# Side-chain swaps in a minibinder against a putative pre-16S rRNA nuclease

The starting design was a 76-residue minibinder of three helices, modelled against a putative pre-16S rRNA nuclease from Anaerofustis, or possibly one domain of it. All structures and statements about binding here come from computation, and none was tested experimentally.

Target sequence: MKKRILALDYGDSRIGVAVSDALHITAQGICVIKRTKNIEEDIEKIKKYIKEYDTGLVILGHPLNLSGERGTRALVTEEFCDILKEKIDIPVELWDERLSTKEAERALEAGGVNWRKKREVIDMMAAQIILSSYLDYNNNLGGF

Starting design: DEDEEEEAAAARINRFFKRRFRRNPARAILLARALIRLLARLAAEDPENRREYERIYRALSRLLREMLRERRRRRQ

A model of the two together, with the target as the first chain:
């Protein structure tokens, strides 16, 4: 069986978490980690999910600007990526997910979900979109 | 009454996804599938709002089938 893939949406105050199945076909949002002032504490929580879900790869959403350029959020995420790579013993890859958080918010609003009271839903969906995009690309090898 | 709410949800979902489908069919389908899976989880974990989640789930499932049919037709 393949080890699962964990995806992270690294936000300002929260980290959305999603995990794949062992066949790398589906993605499921699982939780939200509230960030602290101690990044090592935040990483320890991530390590617990890596172990719980038998994870072999971490995908970290790369929030590039719409133009594809590296904005402030992208730079902060890249710094977190470097730190995470130093602290865990499995690969961490950045994955281009422009608009993933905004898309999650807009999709929930379109569907009528009261997302303002369900912040965790939005964060989990953003992570789920990141992972779904990665799985779709890998399973289709950049398909049409 | 419930039919009216389902039709309203369907109209909102159609507007949102059809606009996105025109720009990027693969992305629209990916987003619809992700939302369907999340709604199923929410229905199980938040039963207080289960009826709302299921209403949206049904409308979105119909639209996803429509988008998949349309994409297949265009690829032929």
């Amino acid at each position: 069986m393949k080890k699962r893939i964990l995806a992270l949406d690294y936000g300002d105050s929260r980290i959305g978490v999603a995990v794949s199945d062992a066949l790398h076909i589906t993605a499921q949002g699982i939780c939200v980690i509230k960030r602290t002032k101690n990044i090592e504490e935040d990483i320890e929580k991530i390590k617990k999910y890596i172990k719980e879900y038998d994870t072999g790869l971490v995908i970290l959403g790369h929030p590039l600007n719409l133009s594809g350029e590296r904005g402030t959020r992208a730079l902060v995420t890249e710094e977190f990526c470097d730190i995470l790579k130093e602290k865990i013993d499995i690969p961490v890859e950045l994955w281009d997910e422009r608009l993933s958080t905004k898309e999650a918010e807009r999709a929930l609003e379109a569907g009528g979900v009261n997302w303002r009271k369900k912040r965790e839903v939005i964060d989990m969906m953003a992570a789920q979109i990141i992972l779904s995009s990665y799985l779709d690309y890998n399973n289709n090898l950049g398909g049409f | 009454d419930e039919d009216e709410e389902e039709e309203a949800a369907a109209a909102r979902i159609n507007r949102f996804f059809k606009r996105r489908f025109r720009r990027n069919p693969a992305r629209a389908i990916l987003l619809a599938r992700a939302l369907i899976r999340l709604l199923a989880r929410l229905a199980a974990e938040d039963p207080e709002n289960r009826r709302e989640y299921e209403r949206i789930y049904r409308a979105l499932s119909r639209l996803l089938r429509e988008m998949l049919r349309e994409r297949r037709r265009r690829r032929q």

Binder helix 2 formed the middle of the interface, laying L30, L31, L35, L38 and L42 along a largely nonpolar helical surface that included target A107, L108, V121, M125 and I129. Binder R27 formed salt bridges with target E97 and E103, while binder R37 and R41 hydrogen-bonded to the target backbone at A27 and G29. From helix 1, F16 rested on target R106, A107 and A110, and R20 lay near the like-charged target R106. Helix 3 reached target G111 and V113.

Each round applied swaps to the best design so far, called the parent sequence, and was compared with it. Swaps always refer to binder residues.

## Round 1: R12→I/L35→I

R12→I/L35→I was predicted to bind more weakly, and the parent sequence was kept. R12 in helix 1 had hydrogen-bonded to the backbone of target A110, and L35 in helix 2 had rested against target A107, L108 and M125. Isoleucine has no side-chain donor and branches closer to the backbone than leucine, so either swap might have mattered. The variant could not be placed reliably on the target.

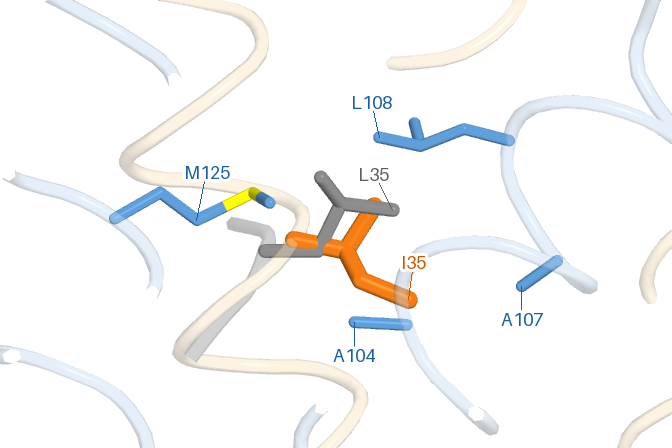
L35→I near target A104, A107, L108 and M125, with the old side chain gray, the new one orange and target residues blue. The close-ups each come from a single predicted structure, whose polar contacts are dashed; only those that persist from model to model count as bonds in the text.

## Round 2: R20→Q/L31→R

Predicted binding was weaker with R20→Q/L31→R, which was discarded. Glutamine removed a positive charge near target R106, but arginine introduced one where L31 had met the nonpolar target I129. The cost of burying that charge was a plausible explanation, although the variant's position was too uncertain to check it.

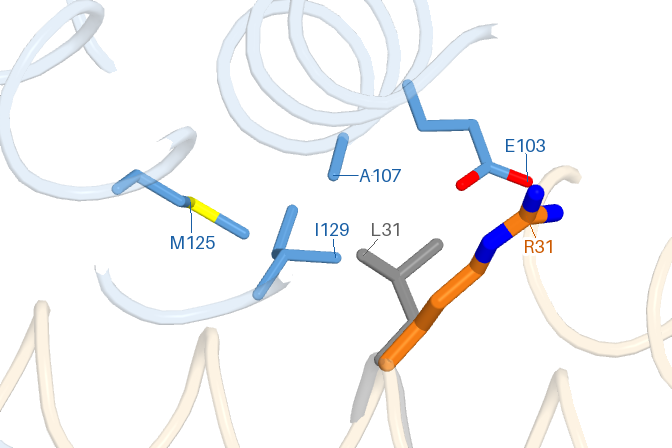
L31→R, overlaid on the earlier design's pose, with target E103, A107, M125 and I129.

## Round 3: N49→D/R75→F

N49→D/R75→F left predicted affinity about the same and was not adopted. Loop residue N49 had no consistent target contact, and R75, at the end of helix 3, only grazed target F144. Their peripheral locations fitted the outcome, but no trustworthy pose emerged to show the new contacts.

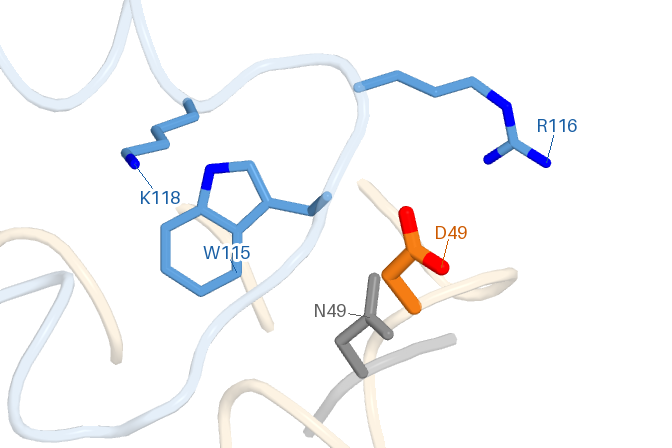
N49→D with target W115, R116 and K118.

## Round 4: A26→R/R41→Y

A26→R/R41→Y was expected to enhance affinity and became the parent sequence. Both positions lay in helix 2. A26 had made no lasting contact, whereas the longer, positive arginine reached target D136, packing against it and forming a salt bridge. Y41 gave up the hydrogen bond to the target G29 backbone but stayed against target M124, a suitable partner for an aromatic ring. Binder R37 also gained contact with target T26. The new charge pair was an attractive explanation, though neither swap was tested alone.

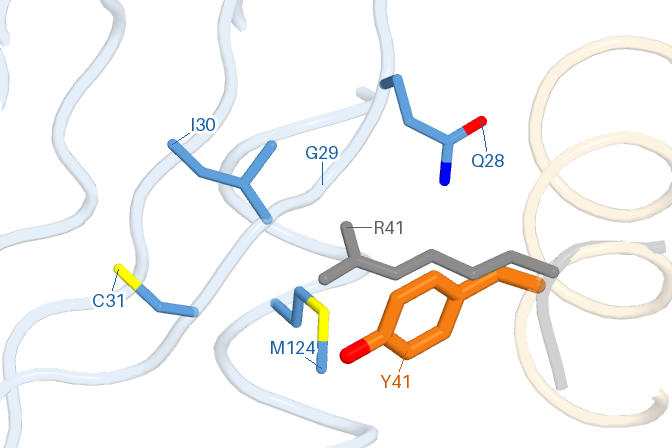
R41→Y with target Q28, G29, I30, C31 and M124.

## Round 5: R27→F

With R27→F, predicted binding was essentially unchanged, so arginine stayed. Phenylalanine lost the salt bridges to target E97 and E103 and simply leaned on E103. Meanwhile, binder R20 paired with target E103, and binder L30 gained contact with target I129. These adjustments may have offset the loss, suggesting that the salt bridges from position 27 were replaceable.

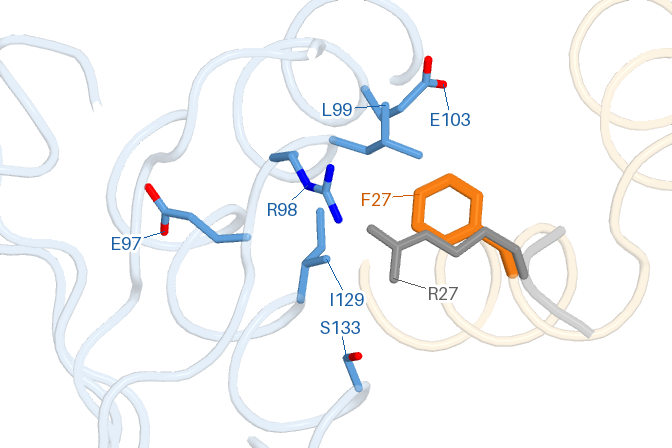
R27→F with target E97, R98, L99, E103, I129 and S133.

## Round 6: F16→Y/L31→F

F16→Y/L31→F was predicted to bind much more weakly and was rejected. The first swap added a hydroxyl to the ring lying on target R106, A107 and A110. The second put a bulky, rigid ring where leucine had fitted against target I129. Crowding at position 31 was possible, but without a dependable model of the complex the cause remained open.

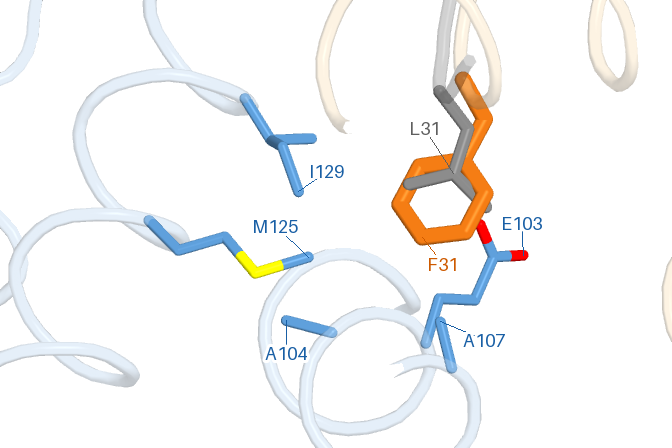
L31→F with target E103, A104, A107, M125 and I129.

## Round 7: R12→E/L31→K

A large drop in predicted affinity followed R12→E/L31→K, and the parent sequence stood. Glutamate could not donate arginine's hydrogen bond to the target A110 backbone, while lysine brought a charge to the contact with target I129. No binding arrangement was well supported. As in rounds 2 and 6, the loss was consistent with a preference for leucine at position 31, though a second swap again confounded it.

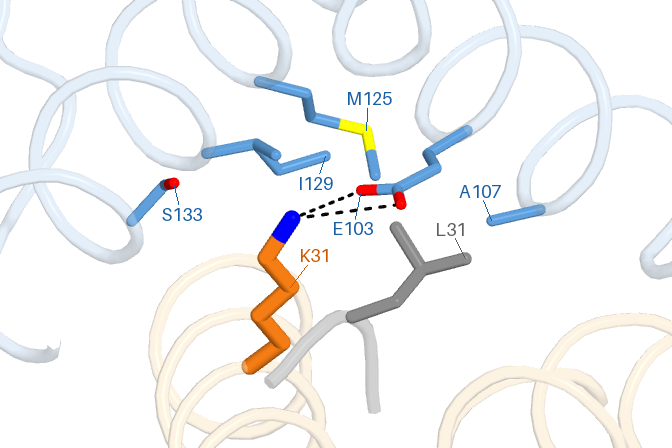
L31→K with target E103, A107, M125, I129 and S133.

## Round 8: R33→Q

R33→Q made no appreciable difference to predicted binding and was not retained. Although position 33 belonged to helix 2, neither arginine nor glutamine engaged the target consistently, which probably explained why the charge was dispensable.

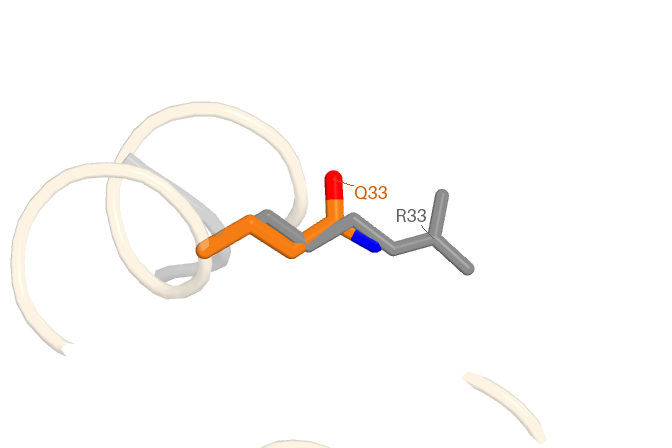
R33→Q, with no target residue near enough to be drawn.

## Round 9: F16→E/R27→F/A34→V/L38→V

The combination F16→E/R27→F/A34→V/L38→V was expected to reduce affinity and was set aside. It replaced the ring on target R106, A107 and A110 with an acid and removed the salt bridges to target E97 and E103. It also enlarged A34, whose backbone had hydrogen-bonded to target Q128, and shortened L38 beside target M125. R27→F alone had been neutral, which cast suspicion on the other swaps or their combination, but the pose was too uncertain to say more.

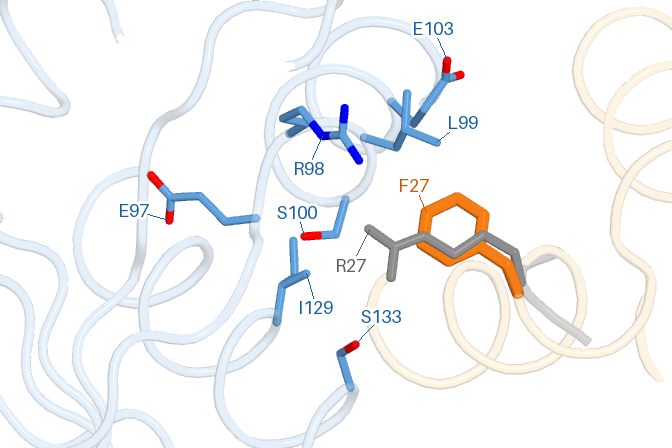
R27→F with target E97, R98, L99, S100, E103, I129 and S133.

## Round 10: R27→S/Y41→F

R27→S/Y41→F gave weaker predicted binding and was dropped. The short serine lost the salt bridges to target E97 and E103 without supplying the packing seen with phenylalanine in round 5. F41, lacking tyrosine's hydroxyl, no longer held against target M124. Binder R20 paired with target E103, and binder L35 shifted from target A107 to L108, but binder L31 and R37 lost contact with target I129 and T26, respectively. Loosening at both ends of helix 2 may have disturbed its seating.

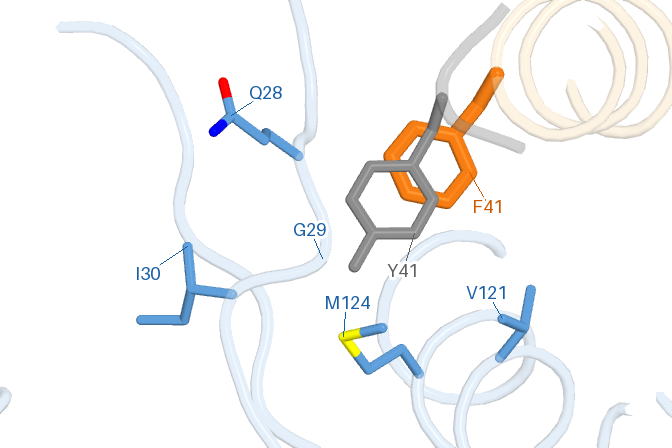
Y41→F with target Q28, G29, I30, V121 and M124.

## Round 11: R12→W/L30→K

Predicted binding was far weaker for R12→W/L30→K, leaving the parent sequence in place. A bulky tryptophan replaced the flexible arginine that had bonded to the target A110 backbone. Lysine replaced a leucine lying across target S132, S133 and D136. It might in principle have paired with that aspartate, but the variant found no convincing orientation, and the two effects could not be separated.

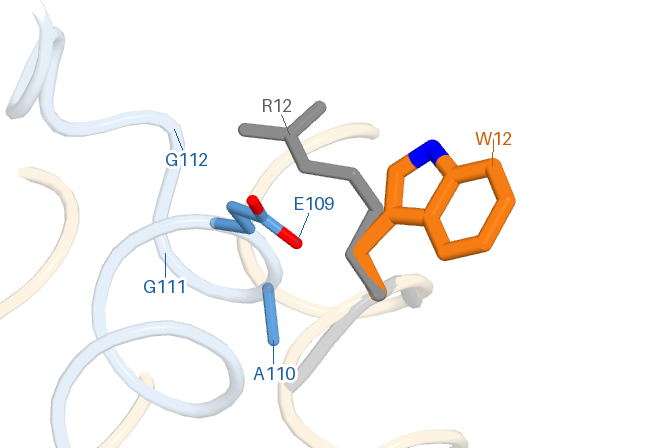
R12→W, overlaid on the earlier design's pose, with target E109, A110, G111 and G112.

## Round 12: R12→I/Y41→L

R12→I/Y41→L was expected to reduce affinity sharply and was not kept. It removed both the hydrogen bond donor facing target A110 and the ring on target M124. The modelled complex was unreliable, so the loss could not be traced to either. With round 10, however, it hinted that a merely hydrophobic residue was insufficient at position 41.

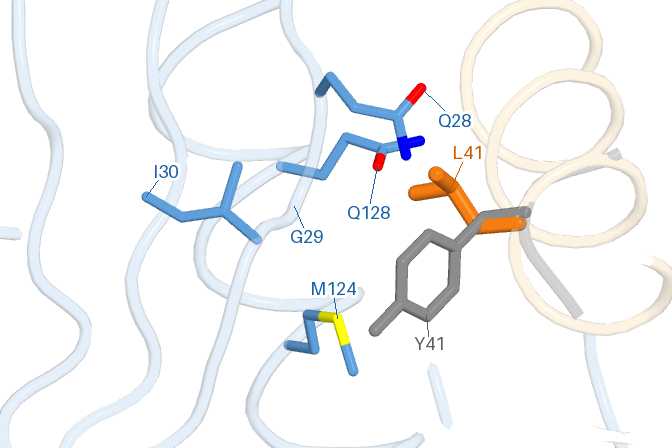
Y41→L, overlaid on the earlier design's pose, with target Q28, G29, I30, M124 and Q128.

## Round 13: F16→I/L38→Q

The F16→I/L38→Q variant was predicted to bind more weakly and was discarded. I16 kept contact with target R106 but no longer covered target A107 and A110. Q38 still touched target M125 and added packing on target Q128 and a hydrogen bond to the target G29 backbone. Binder R12 and I13 settled against target A110, and binder R20 paired with target E103. These gains evidently fell short, perhaps because the broad ring at position 16 was missing or because the amide at 38 was costly to bury.

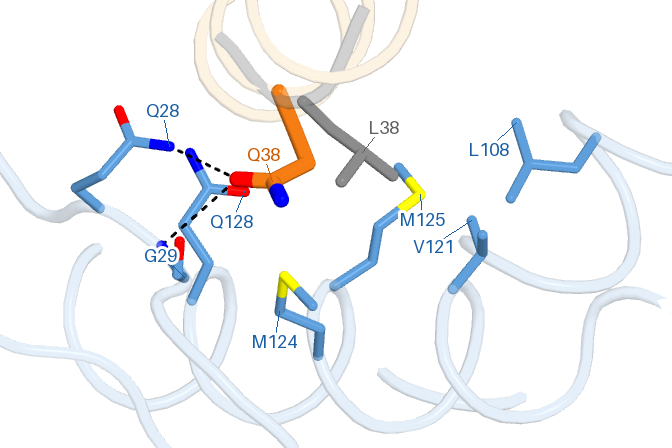
L38→Q with target Q28, G29, L108, V121, M124, M125 and Q128.

## Round 14: R12→N/R37→F/L38→E/I56→T

Predicted affinity held roughly level with R12→N/R37→F/L38→E/I56→T, and the parent sequence was retained. N12 only brushed target A110, so the hydrogen bond there was not indispensable. F37 exchanged contacts with target T26, A27 and Q28 for packing on target Q128, which lost its bond to the binder A34 backbone. E38 lay against target V121 and M125 despite its charge, and T56 in helix 3 added a hydrogen bond to the target G111 backbone. Binder L35 and L42 gained contact with target L108 and V113, respectively. Gains and losses appeared to cancel.

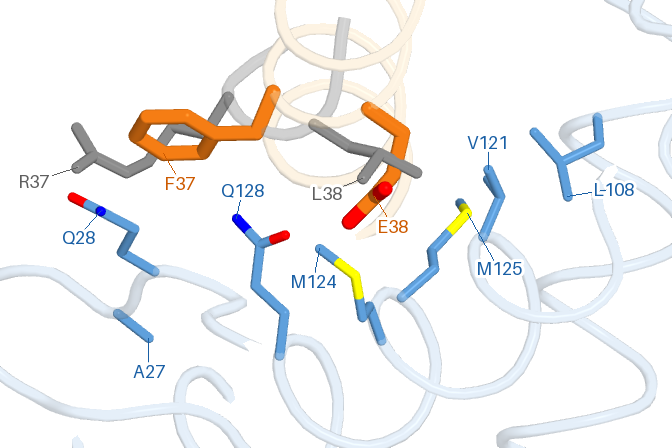
L38→E and R37→F with target A27, Q28, L108, V121, M124, M125 and Q128.

## Round 15: I13→F/L38→V

I13→F/L38→V was predicted to bind more tightly and was carried forward. I13 had scarcely reached target A110 and G111, whereas phenylalanine packed on both, their small size plausibly leaving room for a flat ring. The compact V38 touched target V121 as well as M125. Binder A34 now packed on target Q128 instead of hydrogen-bonding to it, and binder L35 gained target L108. Binder R37 shifted its packing from target T26 to Q28, while binder I56 left target G111. A closer nonpolar fit seemed likely, with the credit undivided between the swaps.

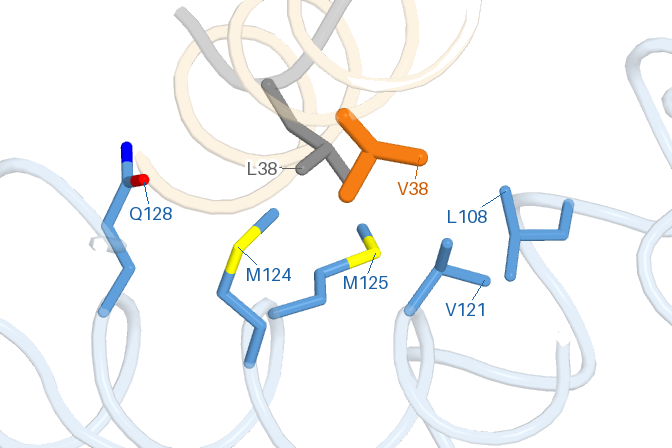
L38→V with target L108, V121, M124, M125 and Q128.

## Round 16: R37→N

Predicted binding was stronger with R37→N, which joined the parent sequence. Arginine had packed on target Q28 and Q128 and hydrogen-bonded to the target G29 backbone. Asparagine kept that bond and formed hydrogen bonds to both glutamines. Its short amide, able to donate and accept, probably suited this neutral polar site better. Binder R12, F13 and R26 gained packing on target G111, W115 and D136, respectively, while binder L35 and L42 lost target A107 and K118.

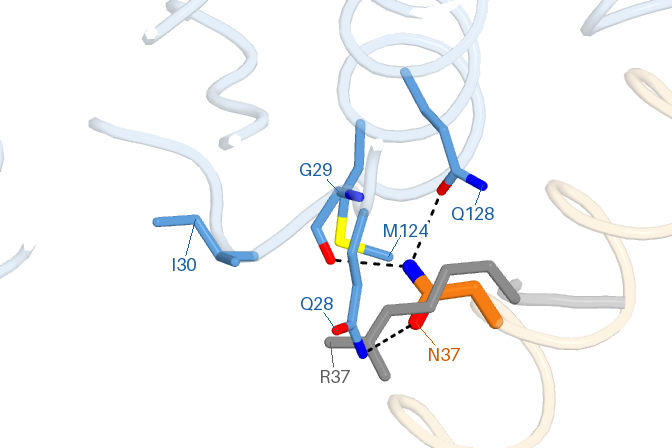
R37→N with target Q28, G29, I30, M124 and Q128.

## Round 17: F16→Y/R33→Q/L35→F/L68→I

F16→Y/R33→Q/L35→F/L68→I was expected to enhance affinity and was adopted. F35 kept leucine's contacts with target L108 and M125 and extended to target A107 and W115. Y16 covered target R106, A107 and A110 as before, Q33 remained marginal to target Q128, and position 68 stayed off the interface. Binder F13 gained target L108 and binder R20 paired with target E103, while binder L30 lost target I129. Fuller packing by F35 was the likeliest contributor, though it was not isolated. The accommodation of Y16 here also pointed toward L31→F as the problem in round 6.

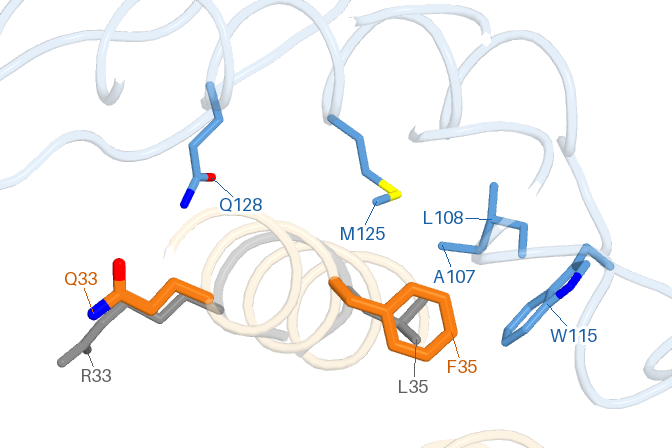
L35→F and R33→Q with target A107, L108, W115, M125 and Q128.

## The final design

The best design overall combined the swaps of rounds 4, 15, 16 and 17. It had a confidently modelled interface and was predicted to bind much more tightly than the starting design.

Final design: DEDEEEEAAAARFNRYFKRRFRRNPRRAILLAQAFINVLAYLAAEDPENRREYERIYRALSRLLREMIRERRRRRQ

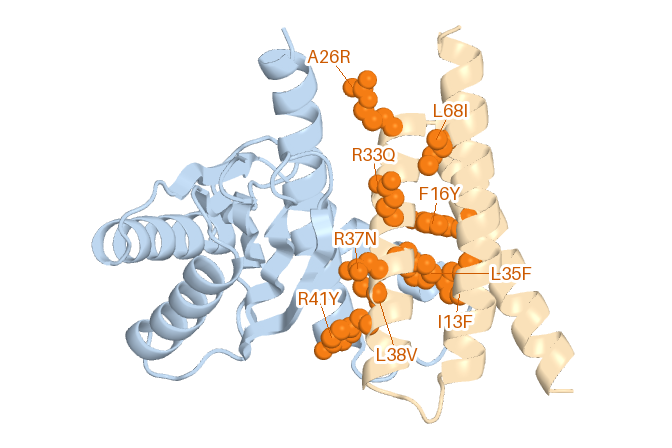
The final complex, with the target pale blue, the binder pale orange and side chains that differ from the start shown as orange spheres.

## What the predictions favored

The predictions favored nonpolar coverage of target A107, L108, W115, V121, M125 and I129, supplied by binder L31, A34, F35, V38, L39 and L42. Aromatic rings suited binder position 13, over the target stretch from L108 to W115, and position 16, over target R106, A107 and A110. Tyrosine at binder position 41 covered target M124.

Around this core, the clearest preference was for asparagine at binder position 37, linking target Q28, G29 and Q128. Binder R20, R26 and R27 met the acidic target E103, D136 and E97, although R27 could be exchanged for phenylalanine. Binder E45 complemented target K117.

The predictions argued against charge or extra bulk at binder position 31, a nonaromatic residue at 16, and leucine or phenylalanine at 41. Isoleucine, glutamate and tryptophan at 12, lysine at 30 and isoleucine at 35 likewise appeared only in variants with weaker predicted binding. All of these cautions came from combined swaps, so they were less secure than the single-swap preference for N37.